A nanobody against a Lacticaseibacillus PTS EIIB type-3 domain

The site studied on the PTS EIIB type-3 domain-containing protein from Lacticaseibacillus posed a mixed chemical problem. Strands rich in aliphatic side chains lay beside a helix bearing acidic ones, so a binder had to cover nonpolar surface while accommodating charges and backbone groups that are costly to remove from water. All structures and binding outcomes here were computed predictions, not measurements.

Target sequence: MVQKLILLVCSAGMSTSLLVSRMTDAASDAGVDAQVVAIGSADVNAELATVTPAVIMVAPQVSYLATQLRAKLDVPVAVMDTHDYATLAGPRLLQSALDAIQRASAHA

Starting nanobody: DVQLQASGGGSVQAGGSLRLSCVASQNISNFVYIGWYRQVPGSQRERVALIYGGKPKIAGSVEGRFTISRDNAKNSIYLQMNNLKPEDSAVYYCRALYNRIYWGQGTQVTVSS

The predicted pose of the binder on its target:
């Protein structure tokens, strides 16, 4: 089981390496077995044909994708909080991702 | 960041074999996946074979002819291509998903009738 793949979907041309690093560090500090990966919005459909994430976290700049993804996927989809995204708040965004995973499990 | 170095392309006659190699600059056991895509000019890159969750996934068009394997100690994957056909002619790319998408440089495979 590829457990807790957290897939971040960001707008094209944005660097998200620091956010991924901060969320990864937060997961390590909390003992959470999660892998954080960021891709651009143009790549999302192709990657979903290959991988099954535990949660998709969509940047606020491409929030329209959340509606589209929810309509065709059973994977939980959340839009990252605008302030947390702008400040690269790794621990808060990690917790948001984990909360979304937990809510989906409770309804399964 | 991750560098991927592909090698092993070349020219062969139909029915022949080639083995592609891809060396990563870091530990591939941490990747979500690593594998091979190919592209014919004018077409989109298509998935050929991956190691995902430790298990091979092979495209139906090459199943039974191509095999993917890995050597974690060498941070390498291999694509063994047997019974090659002219339609297998393409540029083959190593690709990985880790913290983001990484592509290697392509290696040309040419299969003559």
């Amino acid at each position: 089981m590829v457990q807790k793949l957290i897939l971040l979907v960001c707008s094209a041309g944005m660097s998200t390496s620091l956010l991924v690093s901060r969320m990864t560090d937060a997961a390590s500090d909390a003992g959470v077995d999660a892998q954080v990966v960021a891709i651009g919005s143009a790549d999302v459909n192709a990657e979903l044909a290959t991988v099954t994430p535990a949660v998709i976290m969509v940047a606020p700049q491409v929030s329209y994708l959340a509606t589209q993804l929810r309509a065709k996927l059973d994977v939980p989809v959340a839009v990252m909080d605008t302030h947390d995204y702008a400040t690269l708040a790794g621990p808060r965004l990690l917790q948001s991702a984990l909360d979304a995973i937990q809510r989906a499990s409770a309804h399964a | 960041d991750v560098q991927l170095q592909a090698s092993g392309g070349g020219s062969v006659q139909a029915g022949g074999s080639l083995r592609l190699s891809c060396v990563a600059s870091q530990n591939i056991s941490n990747f979500v996946y690593i594998g091979w895509y190919r592209q014919v000019p004018g077409s989109q890159r298509e998935r050929v074979a991956l190691i995902y969750g430790g298990k091979p996934k092979i495209a139906g068009s090459v199943e039974g002819r191509f095999t993917i394997s890995r050597d974690n100690a060498k941070n390498s994957i291999y694509l063994q291509m047997n019974n090659l056909k002219p339609e297998d002619s393409a540029v083959y790319y190593c690709r990985a998903l880790y913290n983001r998408i990484y592509w290697g440089q392509g290696t040309q495979v040419t299969v003559s009738s």

Residues were numbered sequentially along each chain, not by an antibody scheme, and belong to the binder unless assigned to the target. Each variant was made from and compared with the current lead, initially the starting nanobody.

Swapping tyrosine 98 to glutamate, arginine 100 to phenylalanine and isoleucine 101 to leucine made predicted binding much weaker. In CDR3, Tyr98 and Arg100 had only grazed the target strand around Val37, whereas Ile101 had rested against target Ile39, Asp43 and Glu47. The variant could not be placed reliably, and no single swap could be blamed.

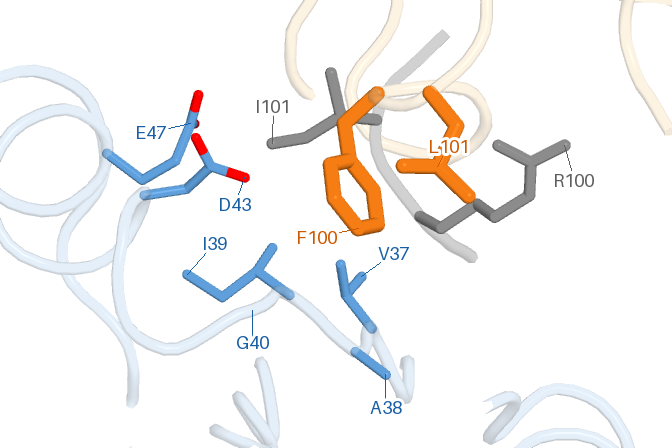
Isoleucine 101 to leucine and arginine 100 to phenylalanine, overlaid on the earlier pose near target Val37, Ile39, Asp43 and Glu47, with old side chains gray, new ones orange and target residues blue. These views use one predicted model apiece and draw its polar contacts as dashes; the discussion ignores those that don't recur across predictions.

Predicted affinity was about the same with tyrosine 33 to asparagine, leucine 50 to phenylalanine and tyrosine 98 to phenylalanine. Tyr33 in CDR1 had hydrogen-bonded to target Glu47 and lain against target Thr50 and Val51; the smaller Asn33 bonded to that threonine instead. Both phenylalanines kept their predecessors' contacts. The swaps were not retained.

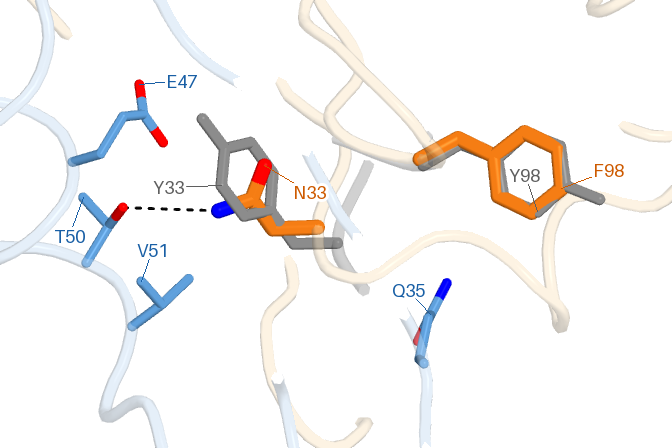
Tyrosine 33 to asparagine and tyrosine 98 to phenylalanine, with target Gln35, Glu47, Thr50 and Val51.

Serine 29 to leucine with arginine 100 to serine gave a predicted gain and became the current lead. Position 29 in CDR1 had no persistent target contact in either form, and Ser100 skimmed target Val37 and Ala38 as arginine had. Lys57 lost its hydrogen bond to the backbone of target Thr50. These contacts did not explain the gain.

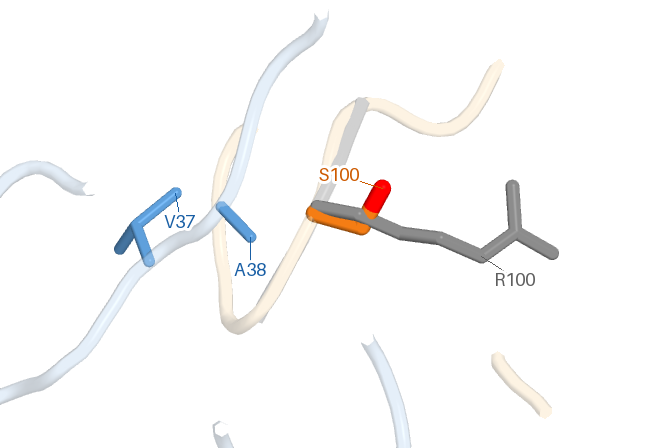
Arginine 100 to serine, with target Val37 and Ala38.

With tyrosine 52 to methionine and tyrosine 98 to isoleucine, predicted affinity fell sharply. Tyr52 in CDR2 had covered target Val51 and hydrogen-bonded to the backbone of target Thr52, while the Tyr98 backbone had bonded to target Gln35. No dependable complex emerged, and removing either ring could have contributed.

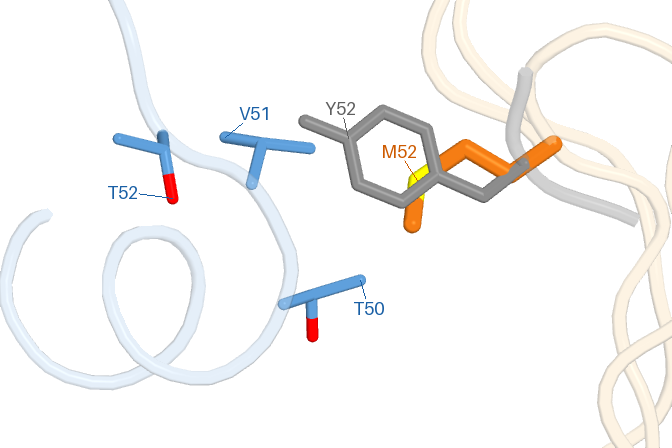
Tyrosine 52 to methionine, with target Thr50, Val51 and Thr52.

The combination of tyrosine 33 to glutamate, proline 56 to alanine and asparagine 99 to threonine was predicted to be advantageous and was carried forward. Glu33 hydrogen-bonded to target Thr50, although it sat near the like charge of target Glu47. Thr99 preserved a backbone-to-backbone hydrogen bond with target Ala38 and added contact with target Val20, plausibly through its methyl group. Position 56 made no lasting contact. Neighboring contacts also shifted, so this comparison could not apportion credit.

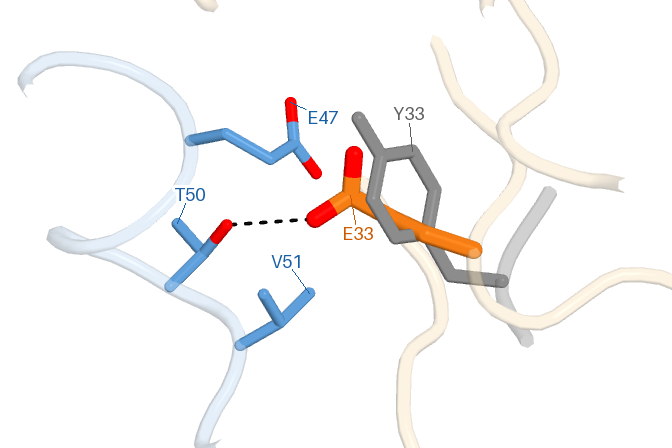
Tyrosine 33 to glutamate, with target Glu47, Thr50 and Val51.

Reverting glutamate 33 to tyrosine and serine 100 to arginine caused a large predicted loss. Tyr33 recovered its former contacts, and position 100 stayed peripheral. However, Tyr52 lost contact with target Thr50, and Leu97 with target Glu47, suggesting that the restored ring might disturb its neighbors' fit.

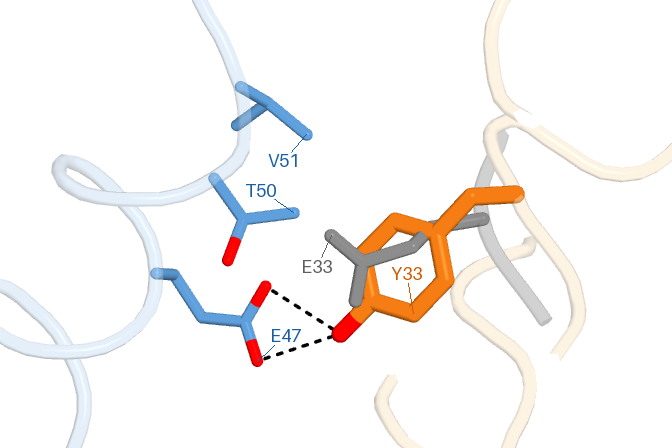
Glutamate 33 to tyrosine, with target Glu47, Thr50 and Val51.

A variant carrying leucine 50 to proline, lysine 57 to arginine and threonine 99 to isoleucine had far weaker predicted binding. Leu50 had leaned on target Thr50, which Lys57 only brushed, and Thr99 had met target Val20. Proline might have distorted the binder's backbone, or isoleucine crowded the interface, but there was no reliable pose to distinguish these possibilities.

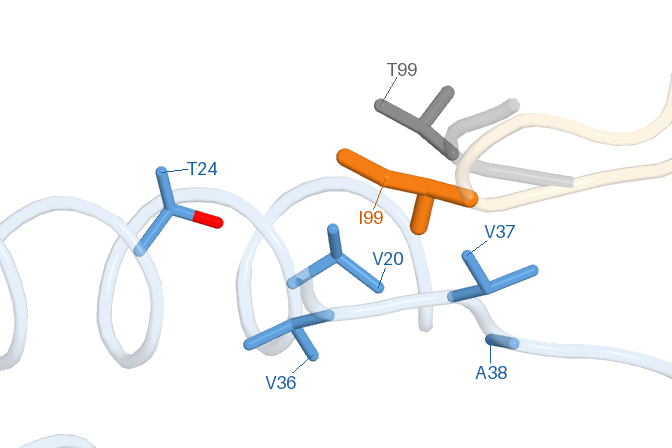
Threonine 99 to isoleucine, overlaid on the earlier pose near target Val20, Thr24 and Ala38.

Tyrosine 52 to aspartate alone was predicted to be severely damaging. The ring had lain across target Thr50 and Val51, and the variant had no well-defined binding mode. A short, charged side chain was probably ill suited to covering this surface, and could not replace tyrosine as a hydrogen-bond donor.

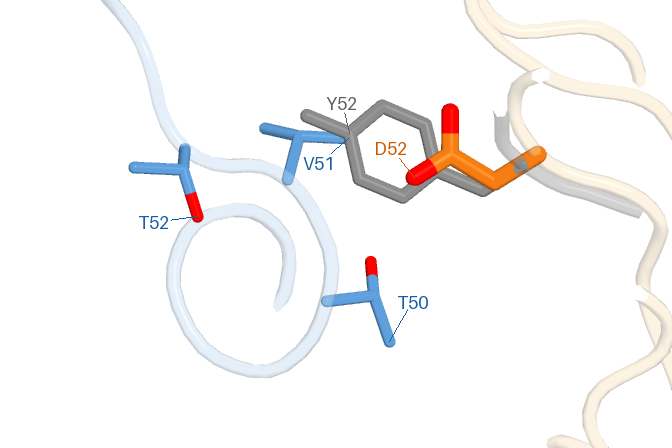
Tyrosine 52 to aspartate, overlaid on the earlier pose near target Thr50, Val51 and Thr52.

Asparagine 30 to serine with tyrosine 98 to phenylalanine was predicted to be tolerated, leaving the current lead in place. Position 30 in CDR1 bonded to target Gln35 through its backbone, which serine could do equally well. Phe98 retained light contact with target Gln35, Val36 and Val37, so the tyrosine hydroxyl appeared dispensable.

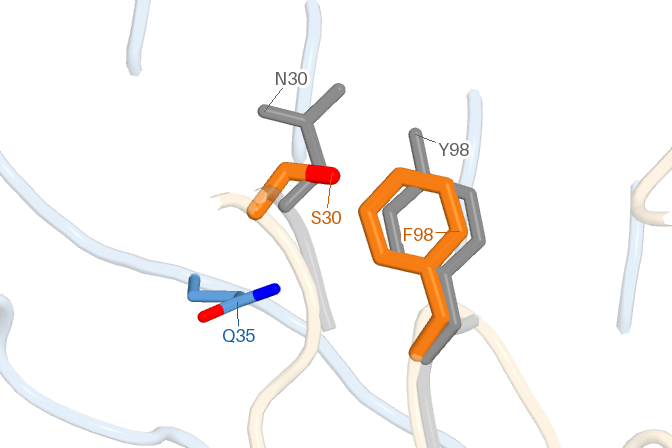
Tyrosine 98 to phenylalanine and asparagine 30 to serine, with target Gln35.

Changing only threonine 99 to leucine decreased predicted affinity greatly. Threonine had touched target Val20 while its backbone paired with target Ala38; with leucine, no convincing complex formed. The backbone pairing may have left too little room for a larger side chain, even a hydrophobic one.

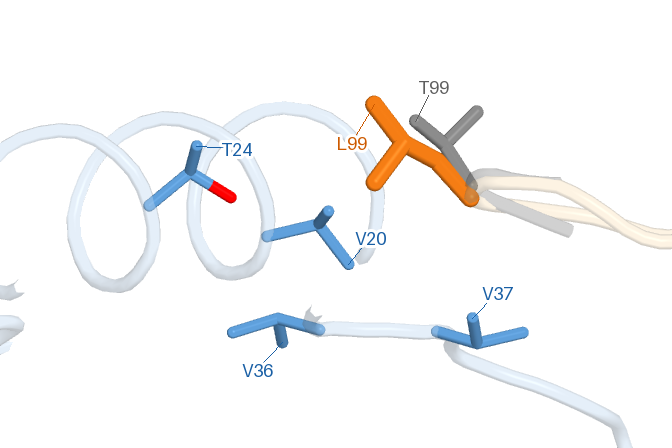
Threonine 99 to leucine, overlaid on the earlier pose near target Val20, Thr24, Val36 and Val37.

On its own, glutamate 33 to tyrosine produced a large predicted loss. It replaced an apparent repulsion from target Glu47 with a hydrogen bond and more packing, but again Tyr52 lost contact with target Thr50. Glutamate was therefore preferred in this background, for reasons its direct contacts did not reveal. The bulk of tyrosine was one possible cause.

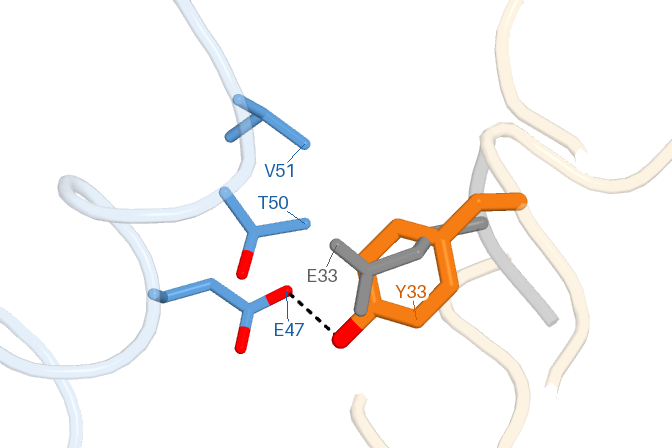
Glutamate 33 to tyrosine, beside target Glu47, Thr50 and Val51.

Predicted binding was far weaker after swapping tyrosine 98 to lysine. Although Tyr98 had made only glancing contact with target Gln35, Val36 and Val37, the variant lacked a trustworthy pose. Given the tolerance of phenylalanine, an aromatic ring here may have supported the shape of CDR3.

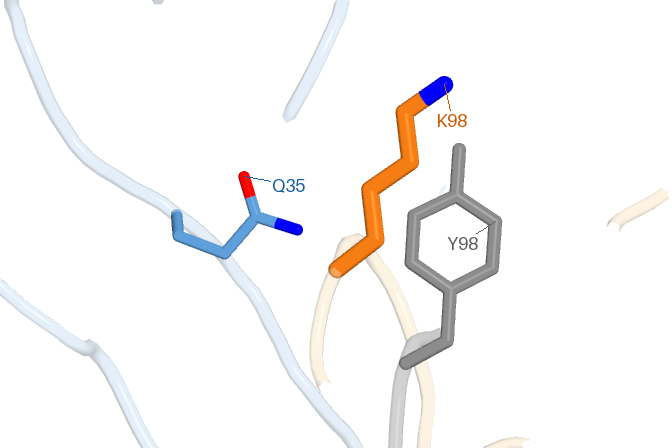
Tyrosine 98 to lysine, with target Gln35.

Valine 32 to methionine with isoleucine 101 to asparagine was predicted to be highly damaging. Val32 in CDR1 had sat against target Leu5 and Gln35, and Ile101 against target Ile39 and Asp43. The variant's placement was uncertain; either lengthening the first side chain or making the second polar could have spoiled this packing.

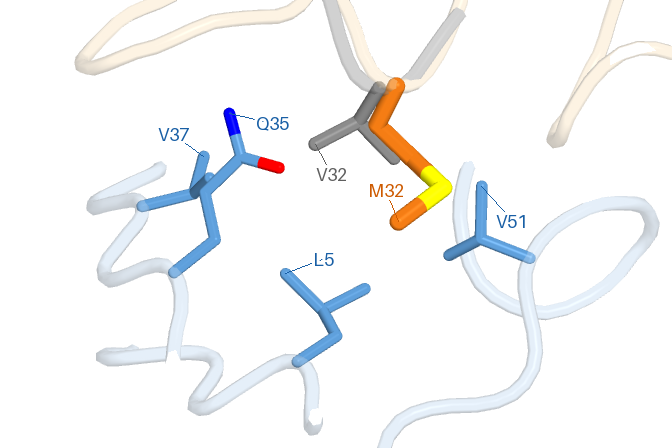
Valine 32 to methionine, overlaid on the earlier pose near target Leu5, Gln35, Val37 and Val51.

Together, leucine 50 to phenylalanine, tyrosine 98 to arginine and serine 100 to threonine made predicted affinity fall steeply. Only Leu50 had been in close contact, with target Thr50, and the new contacts could not be established. Arg98 was the likeliest cause, since lysine there had been damaging and Phe50 had been tolerated in another combination, but it was not isolated.

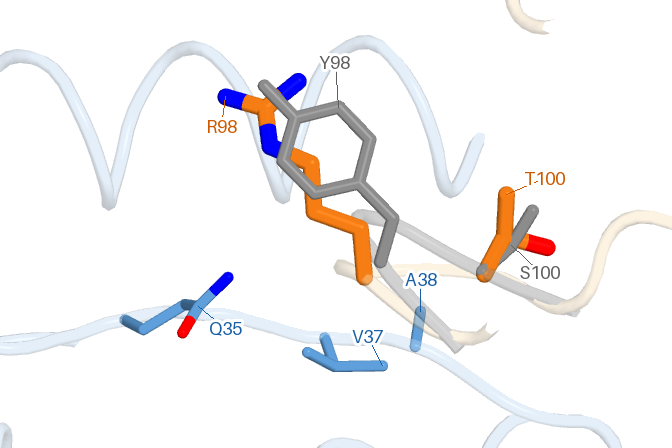
Tyrosine 98 to arginine and serine 100 to threonine, with target Gln35, Val37 and Ala38.

Predicted affinity rose with arginine 95 to lysine, and this variant became the current lead. The CDR3 salt bridge to target Glu47 persisted, while Ile101 replaced Leu97 in resting against that glutamate. Lysine's smaller charged group may have allowed a better local fit while still pairing with the acid.

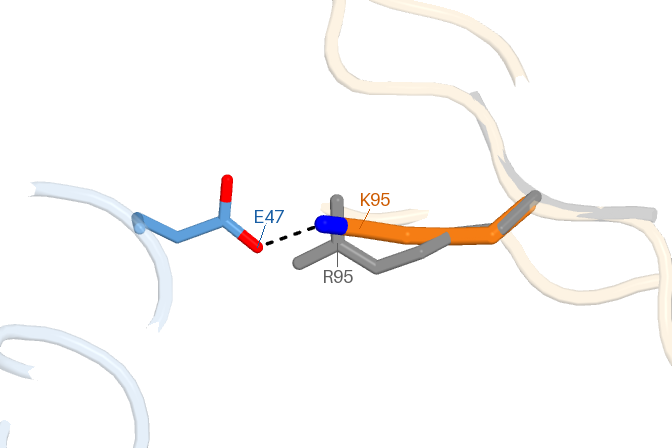
Arginine 95 to lysine, with target Glu47.

A large predicted loss followed tyrosine 52 to asparagine with serine 100 to leucine. Tyr52 had engaged target Thr50, Val51 and Thr52, whereas Ser100 had scarcely reached the target. The variant gave no credible pose. Asparagine may have been too short at position 52, although an effect of Leu100 could not be excluded.

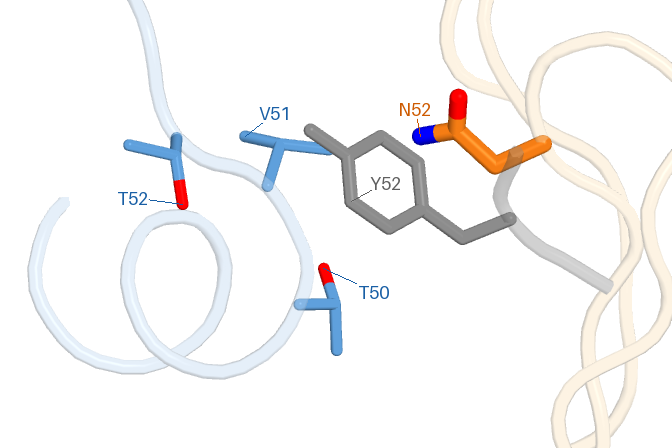
Tyrosine 52 to asparagine, with target Thr50, Val51 and Thr52.

Asparagine 30 to serine alone left predicted affinity essentially unchanged and was not adopted. The hydrogen bond to target Gln35 survived, as expected of a contact made by the binder's backbone.

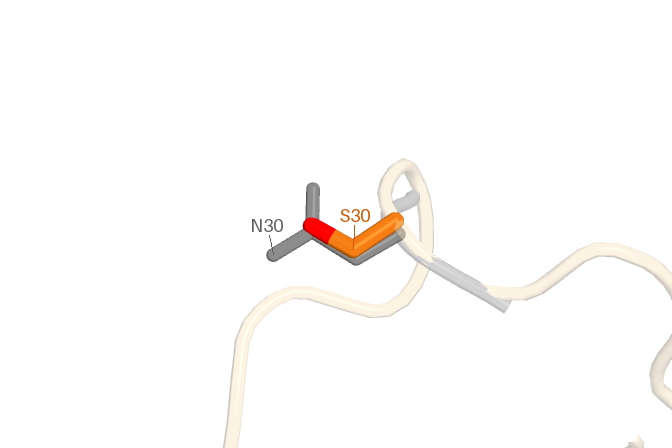
Asparagine 30 to serine, with no target residue near enough to be drawn.

Combining asparagine 30 to serine, glutamate 33 to threonine and tyrosine 52 to glutamine was predicted to be tolerated, without displacing the current lead. Ser30 kept the backbone bond. Thr33 removed the like charge near target Glu47 but only brushed target Val51, against which Glu33 had by then settled. Gln52 gave up the tyrosine's contacts and hydrogen-bonded to the backbone of target Thr50. A ring at position 52 was thus not indispensable in this combination, though gains and losses may have offset each other.

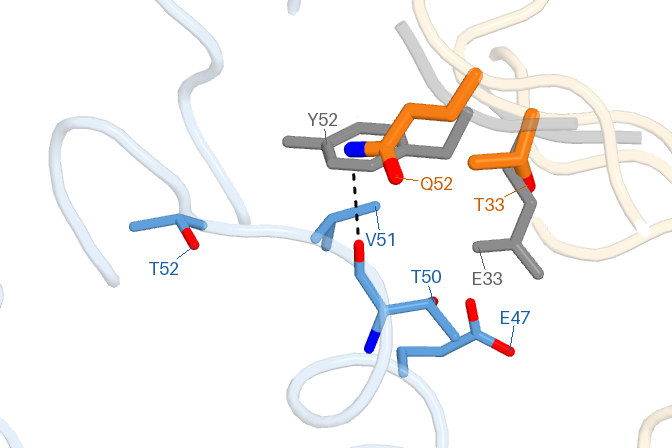
Tyrosine 52 to glutamine and glutamate 33 to threonine, with target Glu47, Thr50, Val51 and Thr52.

The best design overall carried serine 29 to leucine, tyrosine 33 to glutamate, proline 56 to alanine, arginine 95 to lysine, asparagine 99 to threonine and arginine 100 to serine. Its predicted binding was far stronger than that of the starting nanobody, and its interface was modeled with confidence.

Final nanobody: DVQLQASGGGSVQAGGSLRLSCVASQNILNFVEIGWYRQVPGSQRERVALIYGGKAKIAGSVEGRFTISRDNAKNSIYLQMNNLKPEDSAVYYCKALYTSIYWGQGTQVTVSS

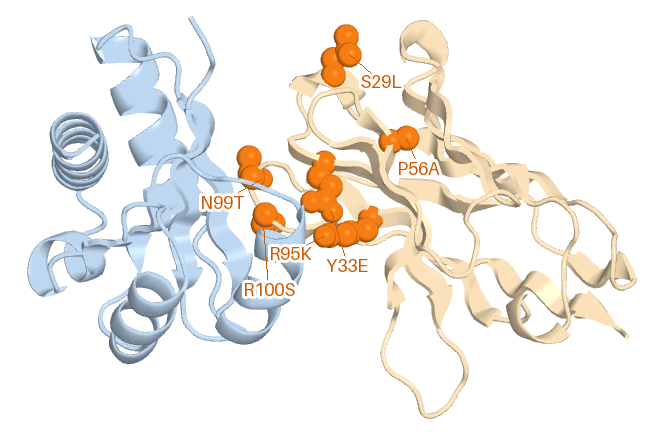
The whole final complex, with the target pale blue, the binder pale orange and side chains that differ from the start as orange spheres.

Along the target's strands, the predictions favored backbone hydrogen bonds from binder positions 30 and 99 to target Gln35 and Ala38, together with aliphatic side chains: Val32, Leu97 and Ile101 against target Leu5, Val37 and Ile39, respectively. Compact threonine suited position 99, and position 98 favored an aromatic ring despite its slight contact. On the helical side, the predictions preferred lysine to arginine at position 95 for pairing with target Glu47, while framework Arg47, Leu50 and Tyr52 gathered around target Thr50. Glutamate was preferred to tyrosine at position 33, and threonine there was tolerated alongside glutamine at 52. The clearest choices to avoid, each a large predicted loss on its own, were tyrosine at 33, aspartate at 52, lysine at 98 and leucine at 99.